User: What is the target?

Advisor: It is a Lactobacillus protein containing a HicB-like antitoxin domain, and the sequence used may cover just one domain.

User: Where does the 65-residue minibinder sit on it? These are the starting sequences.

Target: MVFVVYPAILDDSENEKEYYTVTFPDVTGAITDGNGEGEAMARGSEILGAFLYDLPKDQLPVPTDIEVVRRNNPDKLVVPIFADLEKARRETKPATVKKIRRYLVIWLIKLKKLELIFLKL

Starting binder: MSEKEKKIEELRKAAEELREFLIKLGLPDPKKITFETLRRFSESTLKEMNEKLGKVVEKAEKVAQ

In silico complex, binder last:
């Protein structure tokens, strides 16, 4: 079994209370959501698998120390989320996941670029 | 109409096209799109979403120089 653990930020500040947007400082583009901590953490574990299952071990991102992440996000819920990468490799539907992953990453990059352009206006 | 004003109008039109398309998909806030949001759409829909946002970025770049 190969388990990995990454700090996740659960942020409901722009949503209804306890509806979390889940992000991972160490896994760019891995953004999901969930209603309540349980669903948020379960979907967080799923998205870790979806983003990392096809990486060799020596290319896995190094997790940031969770206390650093908590210090940098004092108003948000920060929790460790694990994924079983051996299970993810067996169970992932690569065509579907790669499609969603690709378009989500491109979308986020374009939104960020637009935000930076508007700051210059 | 000046060249700058033309670029601003092109940006406005591109932004309106993106907004109308997202509303049709039930996605009024582009900042709230996540993995769960996108899993229900076809590749052609995902391509169109990204092309329309890309057009807005392109027009915004031209306004900003």
């Amino acid at each position: 079994m190969v388990f990995v653990v990454y700090p996740a930020i659960l942020d409901d500040s722009e949503n209804e209370k306890e509806y979390y947007t889940v992000t991972f400082p160490d896994v760019t583009g891995a953004i999901t959501d969930g209603n309540g901590e349980g669903e948020a953490m379960a979907r967080g574990s799923e998205i870790l698998g979806a983003f990392l299952y096809d990486l060799p071990k020596d290319q896995l991102p190094v997790p940031t120390d969770i206390e650093v992440v908590r210090r940098n996000n004092p108003d948000k819920l920060v929790v460790p989320i694990f994924a079983d990468l051996e299970k993810a490799r067996r169970e992932t539907k690569p065509a579907t996941v790669k499609k969603i992953r690709r378009y989500l990453v491109i979308w986020l990059i374009k939104l960020k670029k637009l935000e930076l352009i508007f700051l210059k206006l | 109409m000046s060249e700058k004003e033309k670029k601003i109008e092109e940006l406005r039109k591109a932004a309106e096209e993106l907004r109308e398309f997202l509303i049709k998909l039930g996605l009024p806030d582009p900042k709230k799109i996540t993995f769960e949001t996108l899993r229900r759409f076809s590749e052609s829909t995902l391509k169109e979403m990204n092309e329309k946002l890309g057009k807005v970025v392109e027009k915004a770049e031209k306004v900003a120089q």

Advisor: It covers a mostly helical, largely hydrophobic surface of the target that includes Ile47, Phe51, Tyr103 and Trp107, along with the strand from Ile31 to Asp33. However believable they seem, all structures and outcomes here are computed, not measured.

User: The first trial mutates the binder's glutamate 36 to histidine, arginine 39 to serine and lysine 47 to glutamate. What happens?

Advisor: Glu36 starts against the target's Arg43, near the like-charged Glu46, while Arg39 touches its Ile100 and Lys47 its Tyr103. The modelled interaction gets stronger, so this becomes the parent sequence, the base for further mutations. His36 hydrogen-bonds to the target's Thr32 and Glu46, Glu47 hydrogen-bonds to Tyr103, and Ser39 only grazes Ile100. Replacing repulsion with hydrogen bonds plausibly contributes, though no mutation is isolated.

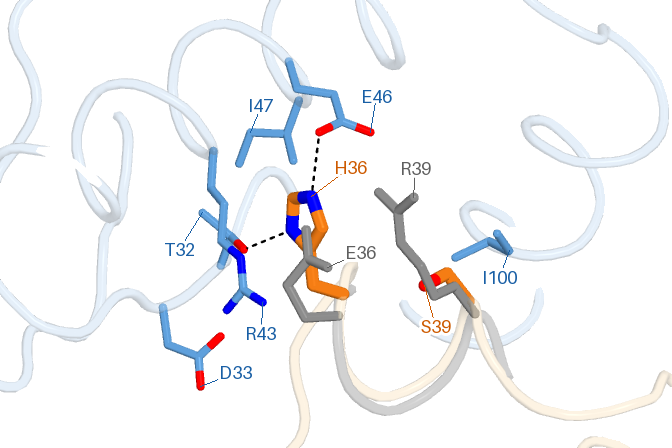
Glutamate 36 to histidine and arginine 39 to serine near the target's Thr32, Arg43, Glu46 and Ile100, with old side chains gray, new ones orange and target residues blue. The close-ups each come from a single predicted structure, whose polar contacts are dashed; the text counts only contacts that most of the models share.

User: What about lysine 32 to arginine with leucine 53 to lysine?

Advisor: Lys32 hydrogen-bonds to the target's Asn15 and Glu14 backbone, and Leu53 rests on its Trp107, Lys110 and Leu111. The pair is predicted to be strongly deleterious. The binder cannot be placed reliably, so new contacts are unknown. A charge in a greasy patch beside another lysine is the likelier cause.

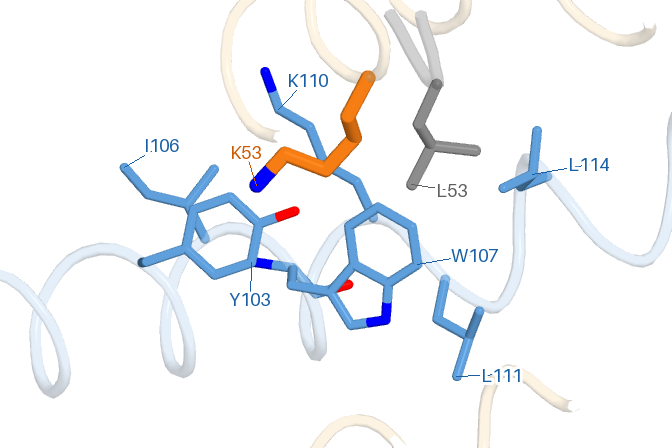
Leucine 53 to lysine near the target's Trp107, Lys110 and Leu111.

User: And phenylalanine 41 to methionine, glutamate 47 to alanine and asparagine 50 to lysine?

Advisor: Phe41 brushes the target's Lys99, Glu47 bonds to its Tyr103, and Asn50 makes hydrogen bonds with its Trp107 backbone and Lys110. The modelled interaction gets much weaker. Lys50 retains packing but neither bond, Ala47 hardly reaches Tyr103, and Met41 has no stable contact. His36 also trades its two hydrogen bonds for one to the target's Arg43. The lost polar anchors may explain the result.

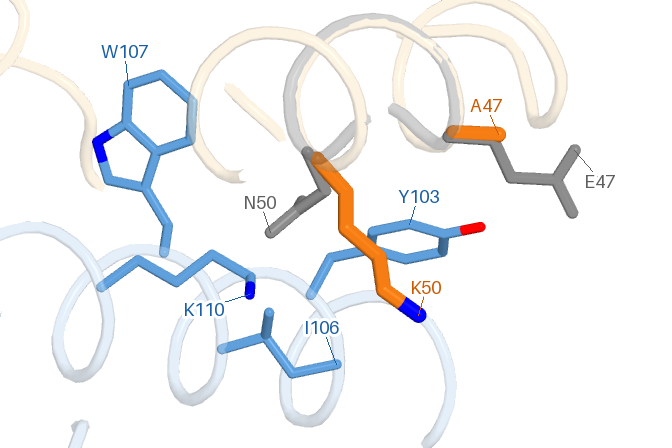
Asparagine 50 to lysine and glutamate 47 to alanine beside the target's Tyr103, Ile106, Trp107 and Lys110.

User: How does glutamate 43 to tryptophan fare?

Advisor: Glu43 lies against the target's Lys99 and Tyr103 and forms a salt bridge with its Arg102. This mutation is expected to hurt. Tryptophan keeps the packing but loses the bridge, suggesting that bulk cannot replace an acidic tip on this positively charged patch.

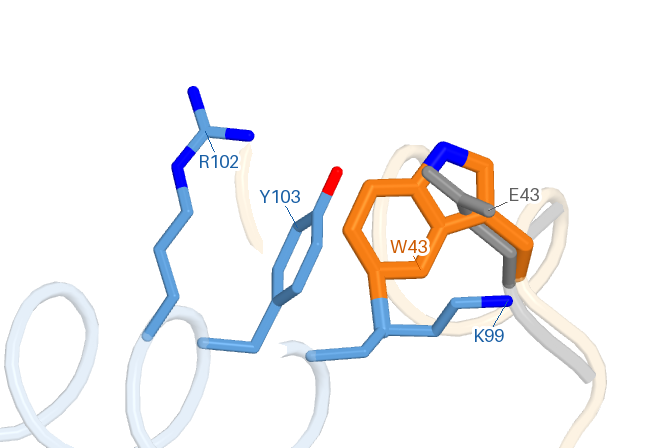
Glutamate 43 to tryptophan beside the target's Lys99, Arg102 and Tyr103.

User: What comes of isoleucine 33 to valine with glutamate 47 to phenylalanine?

Advisor: Ile33 touches the target's Trp107, and Glu47 both packs against and bonds to its Tyr103. The pair is predicted to be beneficial, and both enter the parent sequence. Val33 still touches Trp107, while Phe47 meets Tyr103 without a hydrogen bond. An aromatic neighbour may suit the tyrosine, but either mutation could be responsible.

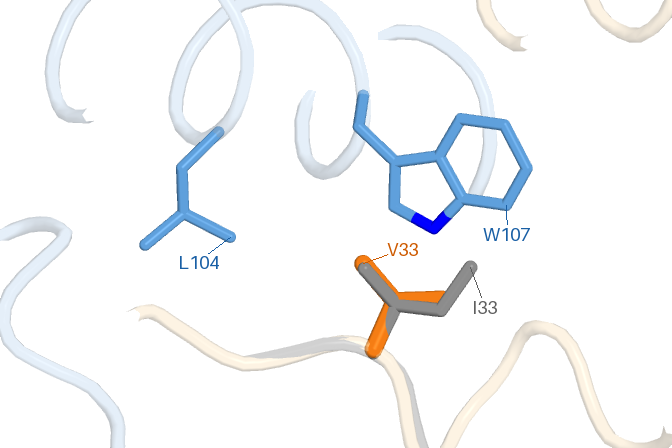
Isoleucine 33 to valine near the target's Leu104 and Trp107.

User: And leucine 46 to methionine?

Advisor: Leu46 sits against the target's Lys99 and Tyr103. The mutation is predicted to be neutral and is not kept. Methionine holds on to Tyr103 and exchanges Lys99 for Ile100, so a similarly sized hydrophobic side chain seems to serve equally well.

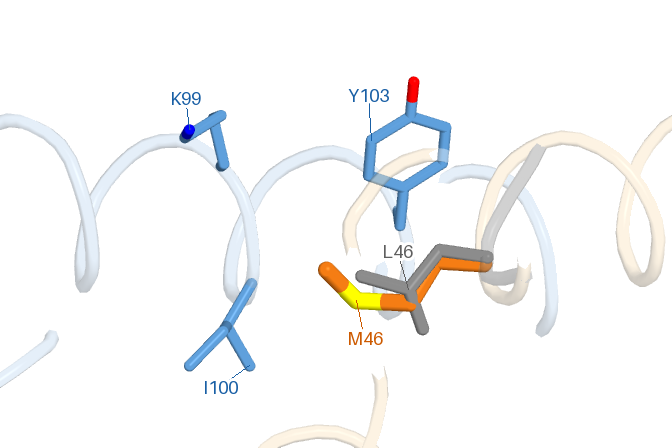
Leucine 46 to methionine among the target's Lys99, Ile100 and Tyr103.

User: What does glutamate 43 to aspartate do?

Advisor: In this parent sequence, Glu43 leans on the target's Lys99 and Tyr103 and hydrogen-bonds to the tyrosine. The modelled interaction gets far weaker. Asp43 forms a salt bridge with Lys99 but loses Tyr103, as does the binder's Phe47. Taken with the tryptophan result, this suggests the position needs glutamate's reach as well as its charge.

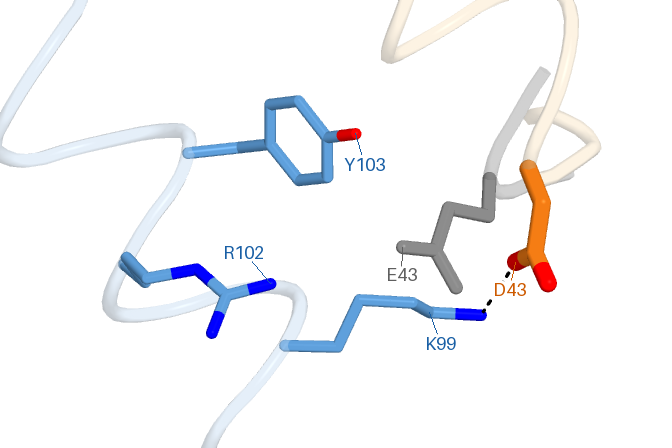
Glutamate 43 to aspartate beside the target's Lys99, Arg102 and Tyr103.

User: How about serine 39 to isoleucine?

Advisor: Ser39 only skims the target's Ile100. The mutation is expected to help and joins the parent sequence. Ile39 scarcely touches Ile100 either, so direct contact does not explain the gain. The binder's Leu38 now packs against Ile100, which hints at an indirect effect, although Lys32 loses its bond to the target's Glu14.

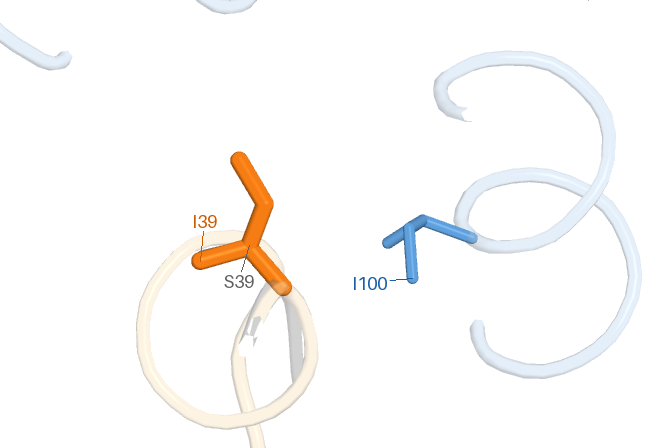
Serine 39 to isoleucine near the target's Ile100.

User: What happens with leucine 11 to isoleucine and phenylalanine 41 to leucine?

Advisor: Leu11 contacts the target's Phe118, and Phe41 makes a backbone hydrogen bond with its Lys99. The modelled interaction is essentially unchanged, and the parent sequence stands. Both contacts fade, but the binder's Lys32 regains its bond to Glu14 and its Val63 meets the target's Leu121, perhaps compensating.

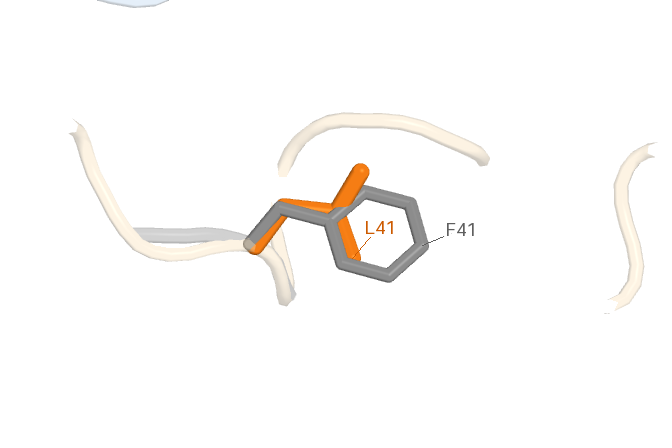
Phenylalanine 41 to leucine, with no target residue near enough to draw.

User: And lysine 32 to arginine with valine 57 to leucine?

Advisor: Lys32 here just grazes the target's Glu14 and Asn15, while Val57 nestles among its Lys110, Lys113 and Leu114. The pair is predicted to be neutral and is set aside. Arg32 packs against the target's Asn15 and Tyr19 and forms a salt bridge with its Glu16, while the binder's Glu61 loses its bridge to Lys113. Leu57 keeps valine's partners. Since Arg32 is tolerated here, Lys53 looks more responsible for the second trial's result.

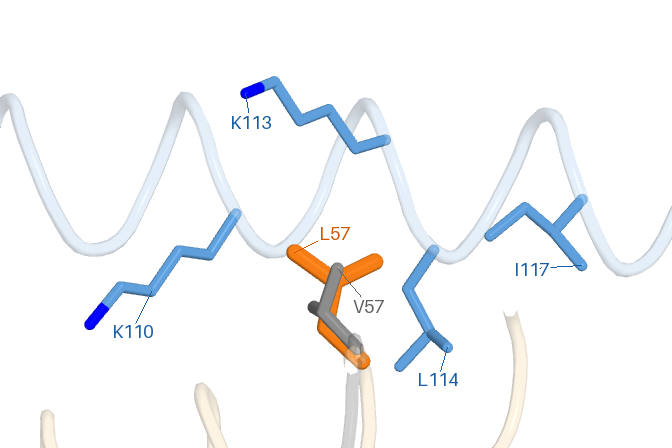
Valine 57 to leucine among the target's Lys110, Lys113 and Leu114.

User: What about phenylalanine 35 to leucine?

Advisor: Phe35 fills a pocket formed by the target's Ile47, Ala50, Phe51 and Ile100, and bonds backbone to backbone with its Ile31. This mutation is expected to hurt badly. Leucine keeps only Ile47 and Ile100, and the backbone bond disappears. The ring probably both fills the pocket and holds the binder against the strand.

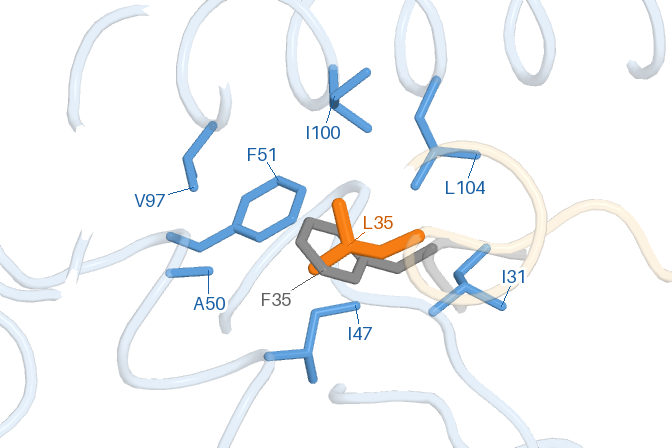
Phenylalanine 35 to leucine among the target's Ile31, Ile47, Ala50, Phe51 and Ile100.

User: How do histidine 36 to phenylalanine, glutamate 61 to alanine and valine 63 to lysine fare?

Advisor: His36 bonds to the target's Thr32 and Glu46, Glu61 pairs with its Lys113 and touches Ile117, and Val63 brushes its Leu121. Together the mutations are predicted to be highly deleterious. Phe36 packs in place but cannot make those hydrogen bonds, Ala61 loses the salt bridge and most of its contact, and Lys63 stays peripheral. Losses at either 36 or 61 could account for it.

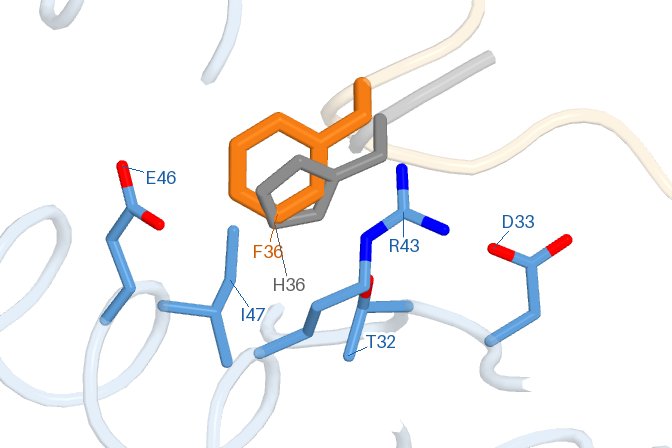
Histidine 36 to phenylalanine near the target's Thr32, Arg43 and Glu46.

User: And leucine 22 to alanine?

Advisor: Leu22 presses against the target's Trp107. The modelled interaction gets weaker. Alanine makes no lasting contact, and the binder's Asn50 slips off the target's Ile106. A methyl group is probably too short to cover the tryptophan.

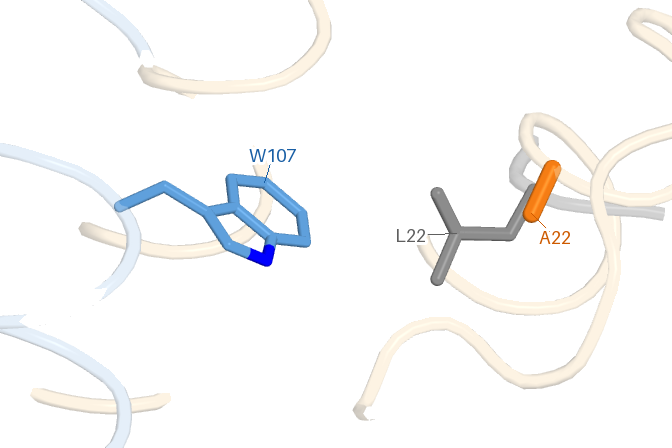
Leucine 22 to alanine near the target's Trp107.

User: What comes of histidine 36 to glutamine, leucine 46 to tyrosine and glutamate 61 to phenylalanine?

Advisor: His36 bonds to the target's Thr32 and Glu46, Leu46 touches its Lys99 and Tyr103, and Glu61 contacts its Lys113 and Ile117. The combination is expected to hurt greatly. Gln36, though polar, only packs against the target's Asp33 and Arg43. Tyr46 meets Ile100 and Tyr103, and Phe61 loses the salt bridge and barely reaches Ile117. Positions 36 and 61 again change together, so their shares remain unclear.

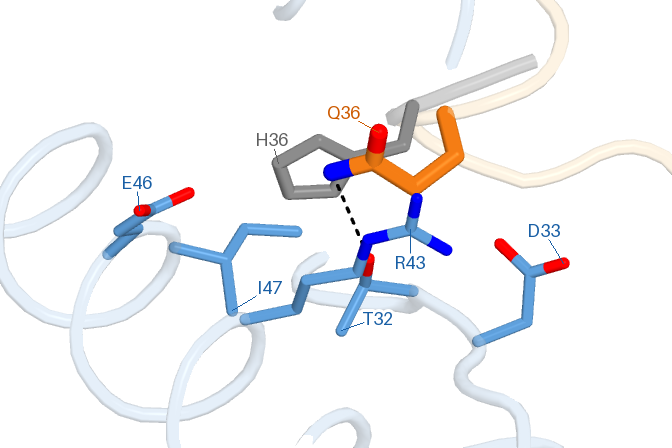
Histidine 36 to glutamine near the target's Thr32, Asp33, Arg43 and Glu46.

User: What does alanine 60 to leucine do?

Advisor: Ala60 touches the target's Ile117. The modelled interaction stays about level, so alanine remains. Leu60 also reaches the target's Phe118, but the binder's Leu11 loses that same residue, so one contact may simply replace another.

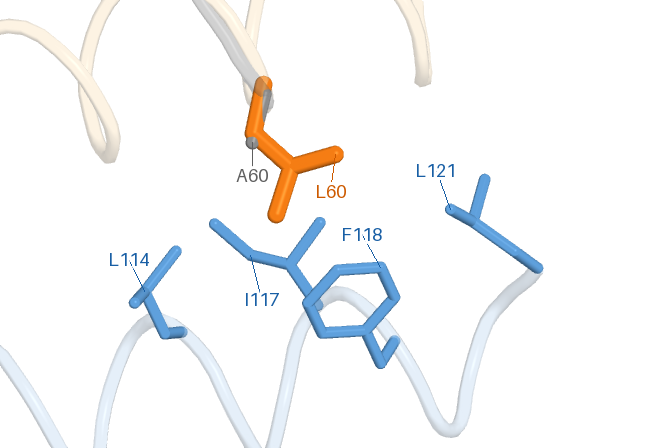
Alanine 60 to leucine near the target's Ile117 and Phe118.

User: How about threonine 34 to isoleucine with glutamate 51 to histidine?

Advisor: Thr34 lies along the target's Ile31 to Asp33 and hydrogen-bonds to Asp33, while Glu51 only skims its Lys110. The modelled interaction gets much weaker. Ile34 keeps the packing but has no hydroxyl for the bond, and His51 makes no consistent contact. The missing hydroxyl is a plausible cause, though removing an acid near a lysine may also matter.

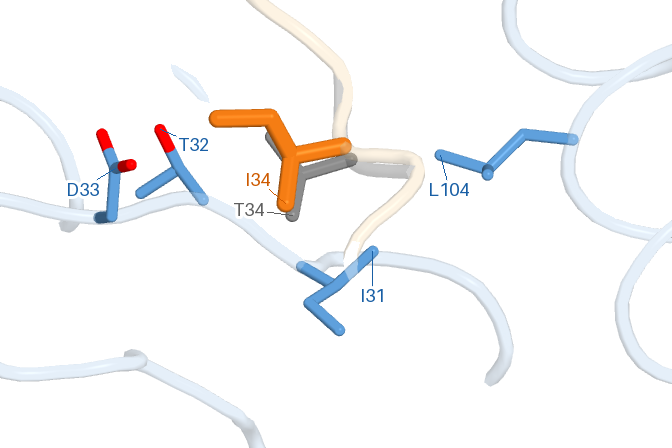
Threonine 34 to isoleucine along the target's Ile31, Thr32 and Asp33.

User: And leucine 18 to phenylalanine with valine 56 to isoleucine?

Advisor: Leu18 barely meets the target's Trp107, and Val56 rests on its Leu114. The pair is predicted to be neutral and is not adopted. Ile56 keeps Leu114, and Phe18 gains Trp107 as the binder's Leu22 loses it. The binder's Phe47 also leaves Tyr103, so gains and losses seem to cancel.

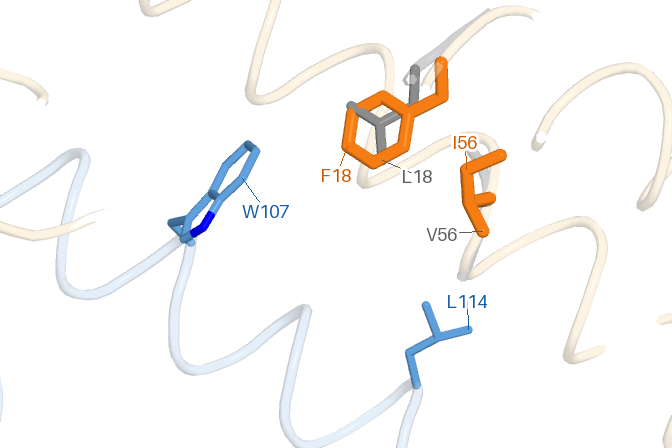
Valine 56 to isoleucine and leucine 18 to phenylalanine near the target's Leu114 and Trp107.

User: Which design comes out best?

Advisor: The one from the eighth trial, carrying isoleucine 33 to valine, glutamate 36 to histidine, arginine 39 to isoleucine and lysine 47 to phenylalanine. Its modelled interaction is far stronger than the starting design's, and its interface is predicted with confidence.

Final binder: MSEKEKKIEELRKAAEELREFLIKLGLPDPKKVTFHTLIRFSESTLFEMNEKLGKVVEKAEKVAQ

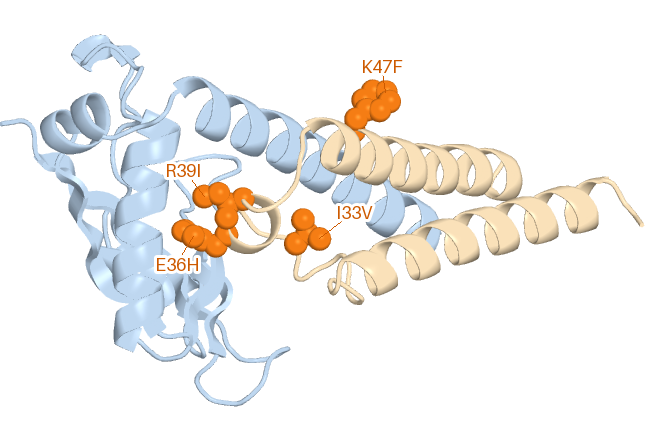
The final complex, with the target pale blue, the binder pale orange and side chains that differ from the start as orange spheres.

User: So what does this target want from a binder?

Advisor: Single mutations give the clearest guidance. The predictions favor an aromatic ring at binder position 35 for the pocket by the target's Phe51, glutamate at 43 to reach its Tyr103 and nearby basic residues, and a sizeable hydrophobic side chain at 22 against its Trp107. Isoleucine beats serine at 39, and leucine or methionine suits 46.

Less certainly, combined mutations point to hydrogen bonding from the binder's Thr34, His36 and Asn50, hydrophobic packing from Val33, Phe47 and Leu53, and perhaps an acid at 61 facing the target's Lys113. The predictions argue against shrinking 22, 35 or 43, putting tryptophan at 43 or a charge at 53, and giving up the polar anchors. Extra bulk at 18, 56, 57 or 60 brings no predicted gain.